# A helical minibinder on the strands of a bacterial PLAT domain

The target was a bacterial PLAT domain-containing protein, possibly just one domain of it. The site was a surface of β-strands and adjoining loops, against which a 68-residue minibinder laid two helices.

Target sequence: MAIPSGSGTEVLKVALTAGVTNAESVILTGVANHIYTILSVTLCETSGNAETFDMYVDDDAGGTDYEVLSDSALGANETFVYNDRLVLSGTDALCVQLASAGDVDVVVSYIDQDWT

Starting binder: SASEENLKQLNEGIAAYDKLIPKAEALVAKTAGDDGELAQFRRKNLETFKQHKQLFQEWKAAVEAEMS

All structures and effects on binding were computed, and none was measured. Each variant was made from the best design so far, called the parent, and compared with it.

## The middle of the site and its flanks

The first variant combined Tyr17Gln in helix 1 with Leu55Val in helix 2. Tyr17 had donated or accepted a hydrogen bond at target Ser109, and Leu55 had rested on target Leu12. Carrying both substitutions, the binder was predicted to attach far less firmly. It could not be placed reliably, so its contacts were unknown, though either shorter side chain may have fallen short of its partner.

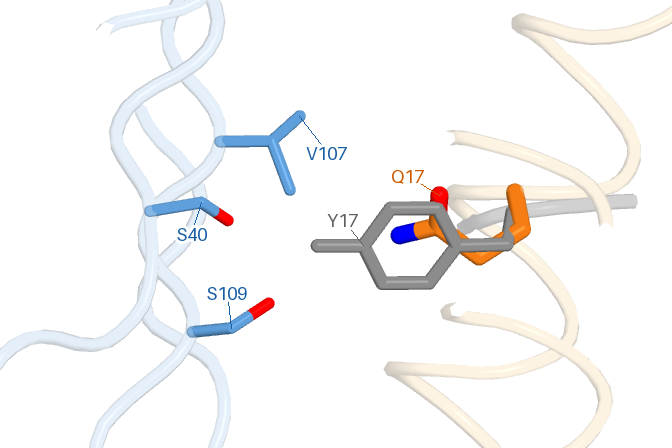
Tyr17Gln beside target Ser40, Val107 and Ser109, with the old side chain gray, the new one orange and target residues blue. Here and below, any dashes link polar atoms that lie close in one sampled model; some don't hold up in repeat predictions, and the text doesn't count them.

Asn45Gln came with Trp59Arg. Binder Asn45 had hydrogen-bonded to the backbone of target Thr79 and touched Val81, while Trp59 had covered target Met1, Pro4, Val11, Leu12 and Ile111. In terms of predicted binding, the pair was a large step backward, with no dependable pose. A charge on that largely nonpolar patch was a plausible cause, but the longer amide could also have missed the backbone.

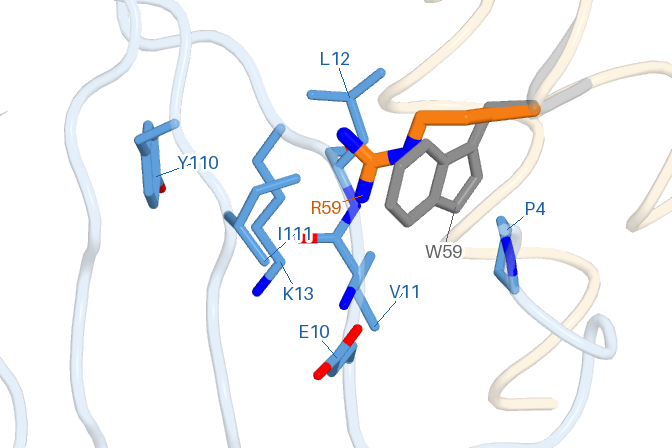
Trp59Arg, laid onto the parent's pose, near target Pro4, Val11, Leu12 and Ile111.

Lys23Arg changed a helix 1 residue that had leaned on target Cys44. The sequence containing it bound more tightly in the model and became the parent. Arg23 kept that contact and added hydrogen bonds to target Thr79 and to the backbone of Glu45, Asn77 and Glu78. A guanidinium group spreads its donors over a wider span than a lysine amine, which probably let it tie these neighboring segments together. Binder Trp59 lost its contact with target Ile111, apparently an affordable loss.

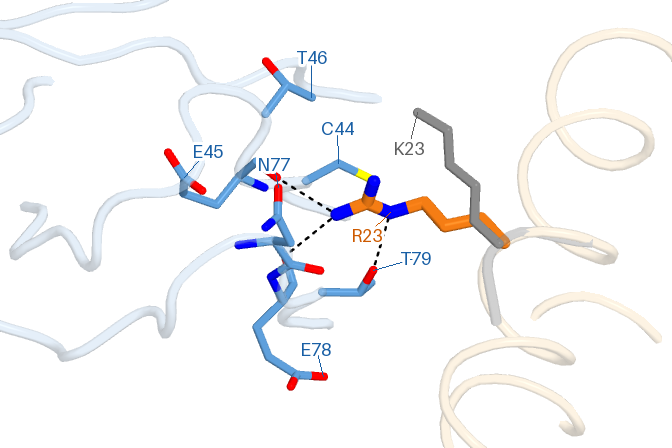
Lys23Arg among target Cys44, Glu45, Asn77, Glu78 and Thr79.

Leu27Tyr was paired with Val63Ser. In this parent, Leu27 only grazed target Asn77, Glu78 and Thr79, and Val63 had no persistent partner. The model returned greatly impaired binding and no trustworthy placement. The sparse original contacts did not explain so large a loss, although tyrosine might have crowded the target, or serine weakened the helix.

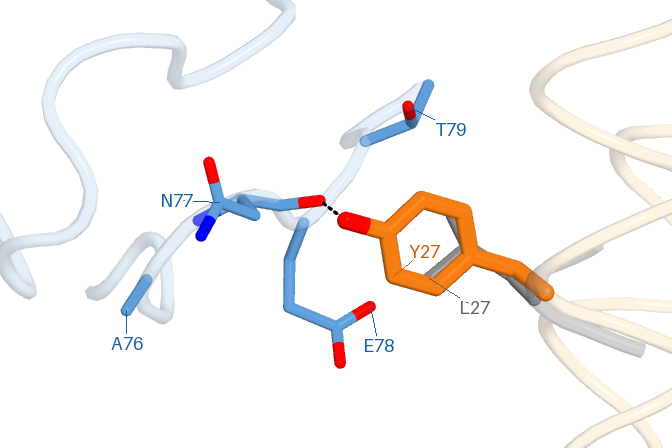
Leu27Tyr beside target Ala76, Asn77, Glu78 and Thr79.

Asn6Glu and Phe49His were tried together. Binder Asn6 had touched target Val11, and Phe49 had lain across target Thr42, Thr79 and Val81. With these substitutions the binder was expected to attach more firmly, and both were carried forward. Glu6 stayed on Val11, His49 kept only Thr42, and binder Thr48 gained a hydrogen bond to target Asn83. A smaller, more polar ring may have suited the threonine-lined surface, but its effect could not be separated from that of Glu6.

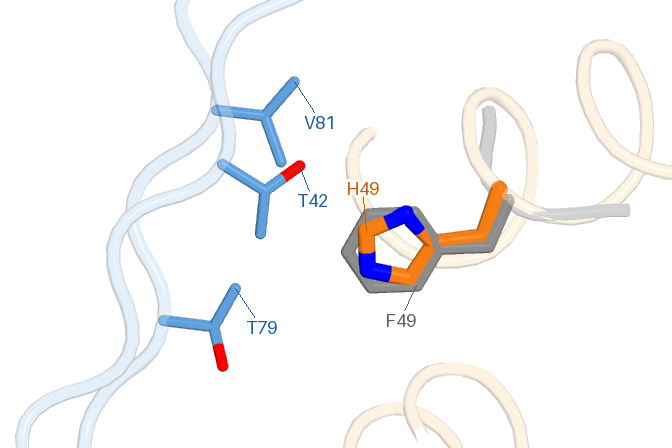
Phe49His against target Thr42, Thr79 and Val81.

## The target's N-terminal strand

Glu6Met and Gln9Tyr altered the start of helix 1, where Glu6 had met target Val11 and Gln9 had met target Lys13. For modelled binding, this was a long step back from the parent, and no reliable pose emerged. That end of the helix may have favored polar side chains, or simply lacked room for a ring.

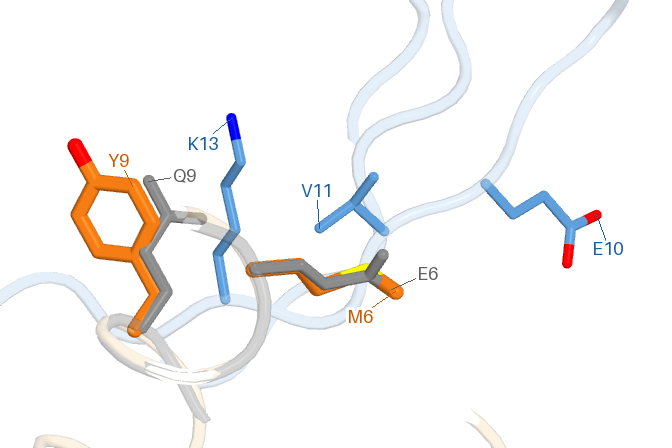
Gln9Tyr and Glu6Met, laid onto the parent's pose, near target Glu10, Val11 and Lys13.

Leu55Phe and Phe56Gly changed adjacent residues of helix 2. Leu55 had touched target Leu12, and Phe56 had spanned target Leu12, Lys13, Val14 and Ser109. This sequence was predicted to bind far more loosely and could not be positioned with confidence. Glycine presumably left a hollow and loosened the helix, and a ring placed one residue earlier would have pointed elsewhere.

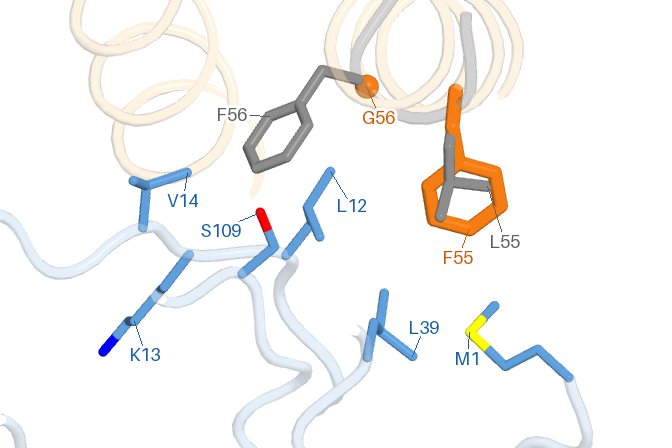
Leu55Phe and Phe56Gly with target Leu12, Lys13, Val14, Leu39 and Ser109.

Glu6Asp was combined with Ala16Gly. Binder Glu6 had rested on target Val11, while Ala16 had just brushed target Val14, Leu16 and Val107. The computed result was severely impaired binding. Asp6 still reached Val11, binder Glu66 picked up target Gly6, and binder Phe41 lost target Thr79. These small shifts hardly accounted for the outcome. Both new residues favor helices less than those they replaced, so helix 1 may have been destabilized.

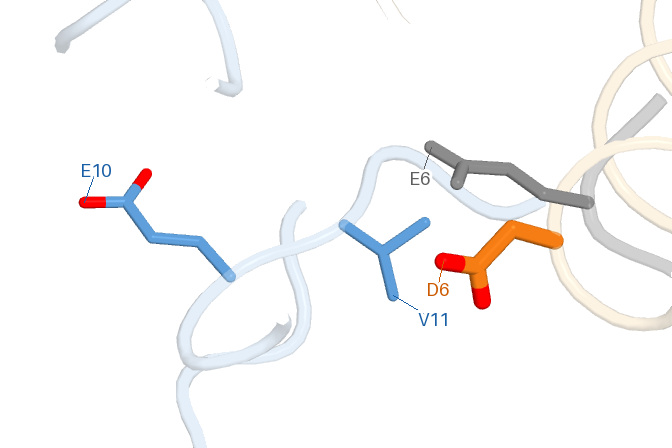
Glu6Asp next to target Glu10 and Val11.

## Around target Glu78 and Thr79

Arg42Ala, made alone, replaced the helix 2 residue that had formed a salt bridge with target Glu78. Carrying it, the binder was predicted to hold on much less firmly. Ala42 made no lasting contact, binder Leu27 came off Glu78, and binder Phe41 came off target Thr79 and Phe80. The arginine therefore seemed both to pair with the acid and to keep its own neighbors seated.

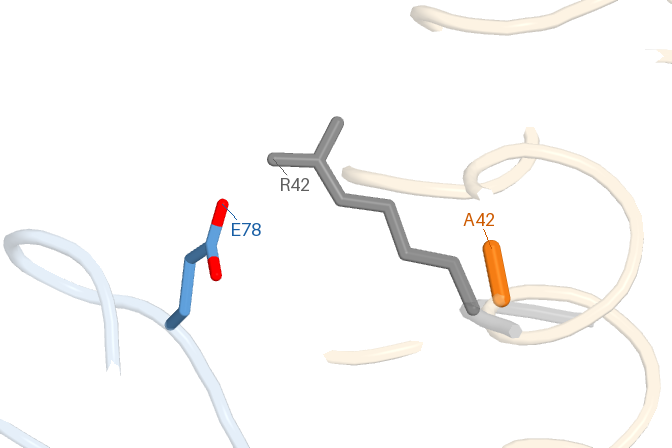
Arg42Ala opposite target Glu78.

Arg23Lys and His49Phe restored two starting residues. Arg23 had touched target Cys44 and bonded to Glu45, Asn77, Glu78 and Thr79, and His49 had sat on target Thr42. In predicted binding, the reversion was a step backward. Lys23 kept only Cys44, while Phe49 regained target Thr79 and Val81. The broader aromatic packing apparently did not make up for the lost hydrogen bonds.

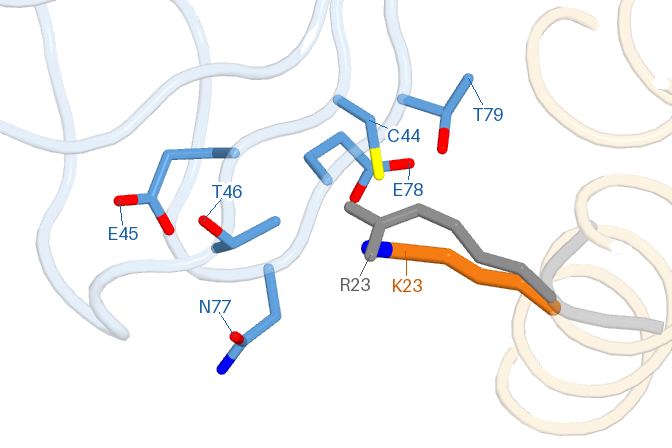
Arg23Lys among target Cys44, Glu45, Asn77, Glu78 and Thr79.

Asn45Tyr and His49Trp lay on successive turns of helix 2. Asn45 had engaged target Val81 and the backbone of Thr79, and His49 had contacted target Thr42. The sequence containing them bound far more loosely in the model, without a credible pose. Two large rings may have held the helix off the strands. As with the earlier glutamine, the short amide's backbone hydrogen bond was probably lost too.

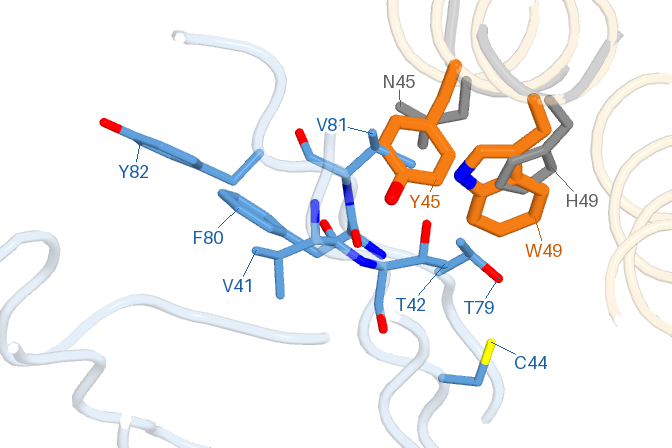
Asn45Tyr and His49Trp, laid onto the parent's pose, over target Thr42, Thr79, Phe80 and Val81.

## The patch at target Leu12, Val14 and Ser109

Tyr17Leu came with Phe56Asp. In this parent Tyr17 hydrogen-bonded to target Ser40 and Ser109, and Phe56 covered target Leu12, Lys13, Val14 and Ser109. The model indicated much weaker binding and left the placement uncertain. Leucine had no hydroxyl to offer the serines, and burying aspartate against nonpolar side chains would likely have been costly.

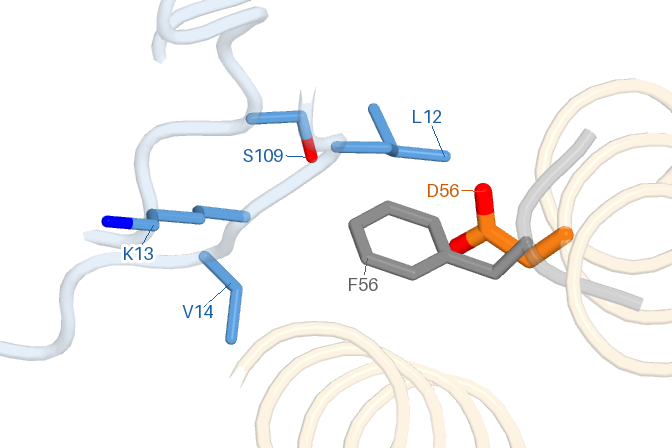
Phe56Asp, laid onto the parent's pose, by target Leu12, Lys13, Val14 and Ser109.

Arg23Ile and Phe56Met replaced the arginine bonded around target Glu45 and Asn77 to Thr79, and the ring over target Leu12 to Val14. Carrying the pair, the binder was expected to attach far less firmly, and its pose was unresolved. Isoleucine's side chain could not donate hydrogen bonds, and flexible methionine may have been a poor stand-in for a flat ring. Either could have dominated.

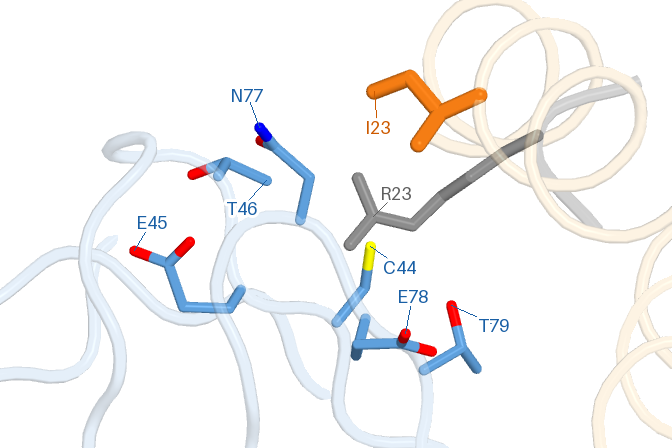
Arg23Ile near target Cys44, Glu45, Asn77, Glu78 and Thr79.

His49Leu and Phe56Leu exchanged two binder rings, the first on target Thr42 and the second on target Leu12, Lys13, Val14 and Ser109. In terms of computed binding, this was a large setback. Leu49 touched Thr42 and Val81, while Leu56 kept only Leu12 and Val14. Helix 1 gained contacts with target Leu16, Thr79 and Val107, but its Gln9 and Leu10 left target Lys13 and Leu12, and its Tyr17 lost the bond to Ser40. Phe56 may have helped seat both helices, though it was never changed alone.

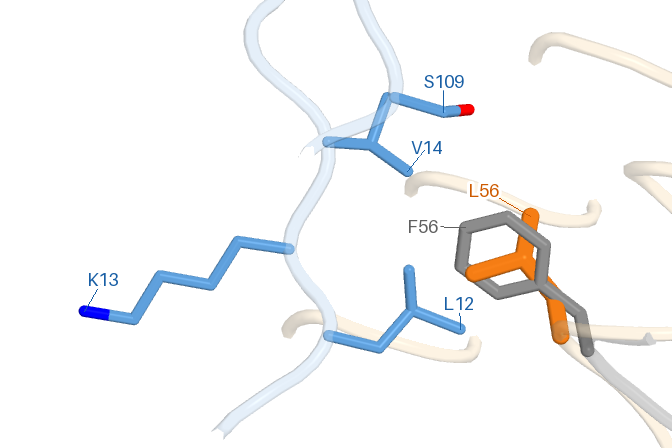
Phe56Leu against target Leu12, Lys13, Val14 and Ser109.

## The rim of the interface

Gln9Asn was paired with Phe41Met. Binder Gln9 had lain against target Lys13, and Phe41 against target Thr79 and Phe80. The resulting sequence was predicted to bind more tightly and became the parent. Asn9 kept Lys13 and hydrogen-bonded to the backbone of target Val14, as Gln9 had in the starting design. Met41 settled on target Glu78 instead of the ring's former partners. The shorter amide may have held the backbone more steadily, or methionine may have fitted better beside the salt bridge.

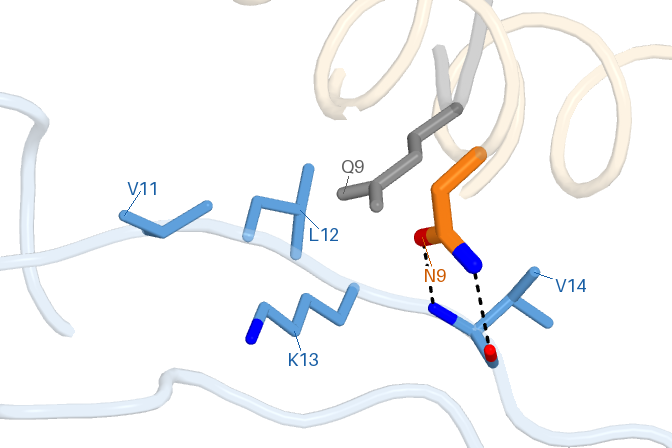
Gln9Asn alongside target Val11, Leu12, Lys13 and Val14.

Leu38Phe and Arg42Glu both faced target Glu78, which Leu38 had skimmed and Arg42 had held in a salt bridge. The model reported impaired binding. Phe38 lay against Glu78, but Glu42 only grazed target Thr79. Binder Leu27 and Met41 lost Glu78, and His49 lost target Thr42. Loss of the salt bridge was the likely cause, perhaps with repulsion between the acids. The drop was smaller than for Arg42Ala, so Phe38 may have compensated, although the parents also differed.

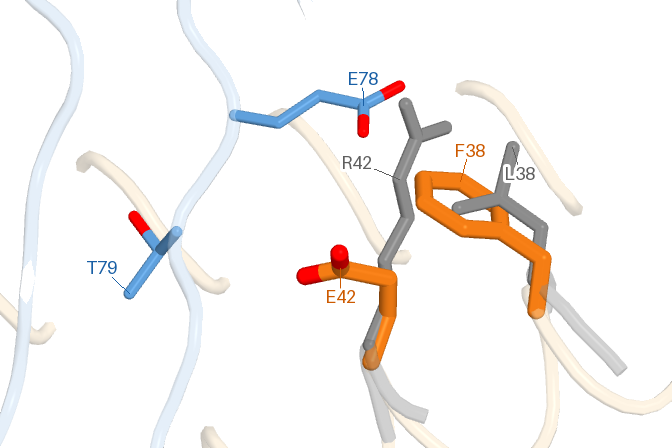
Leu38Phe and Arg42Glu facing target Glu78 and Thr79.

Glu12Val changed a helix 1 residue that had scarcely reached target Val14. Carrying it, the binder was predicted to attach with about equal firmness, and the parent was kept. Val12 nestled against target Val14 and Leu16, so the added nonpolar contact brought no evident benefit. Valine's poorer fit to a helix may have offset it.

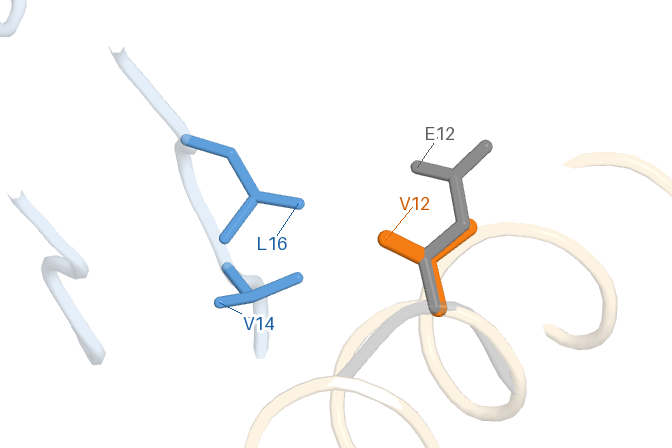
Glu12Val beside target Val14 and Leu16.

## What the target wants from a binder

The best design carried Asn6Glu, Gln9Asn, Lys23Arg, Phe41Met and Phe49His. It was predicted to bind far better than the starting design, through a confidently modelled interface.

Final binder: SASEEELKNLNEGIAAYDKLIPRAEALVAKTAGDDGELAQMRRKNLETHKQHKQLFQEWKAAVEAEMS

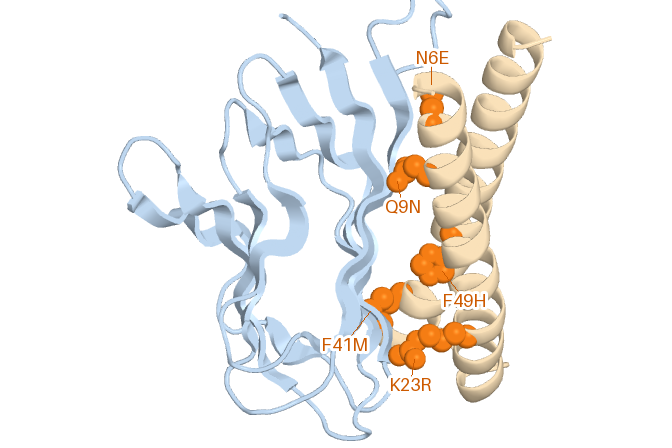
The whole final complex, with the target pale blue, the binder pale orange and side chains that differ from the start as orange spheres.

The predictions most clearly favored arginine at binder positions 23 and 42, each tested by a single substitution. Arg23 bonded to the target backbone at Glu45, Asn77 and Glu78, and Arg42 paired with the Glu78 carboxylate.

The other preferences rested on paired substitutions and were less certain. Over the nonpolar patch around target Leu12, the predictions favored binder Leu55 and the aromatic Phe56 and Trp59. They also favored Tyr17 reaching target Ser40 and Ser109, and the short amides Asn9 and Asn45 meeting strand backbone. Glu6, Met41 and His49 belonged to improved variants, but their separate contributions remained unknown.

The changes to avoid, on these predictions, were removing either arginine, putting charge on the nonpolar patch, replacing the ring at binder position 56, enlarging positions 45 and 49 together, and introducing glycine into the helices. Extra packing alone did not ensure a predicted gain, whereas every improvement came with new or recovered hydrogen bonding to the target.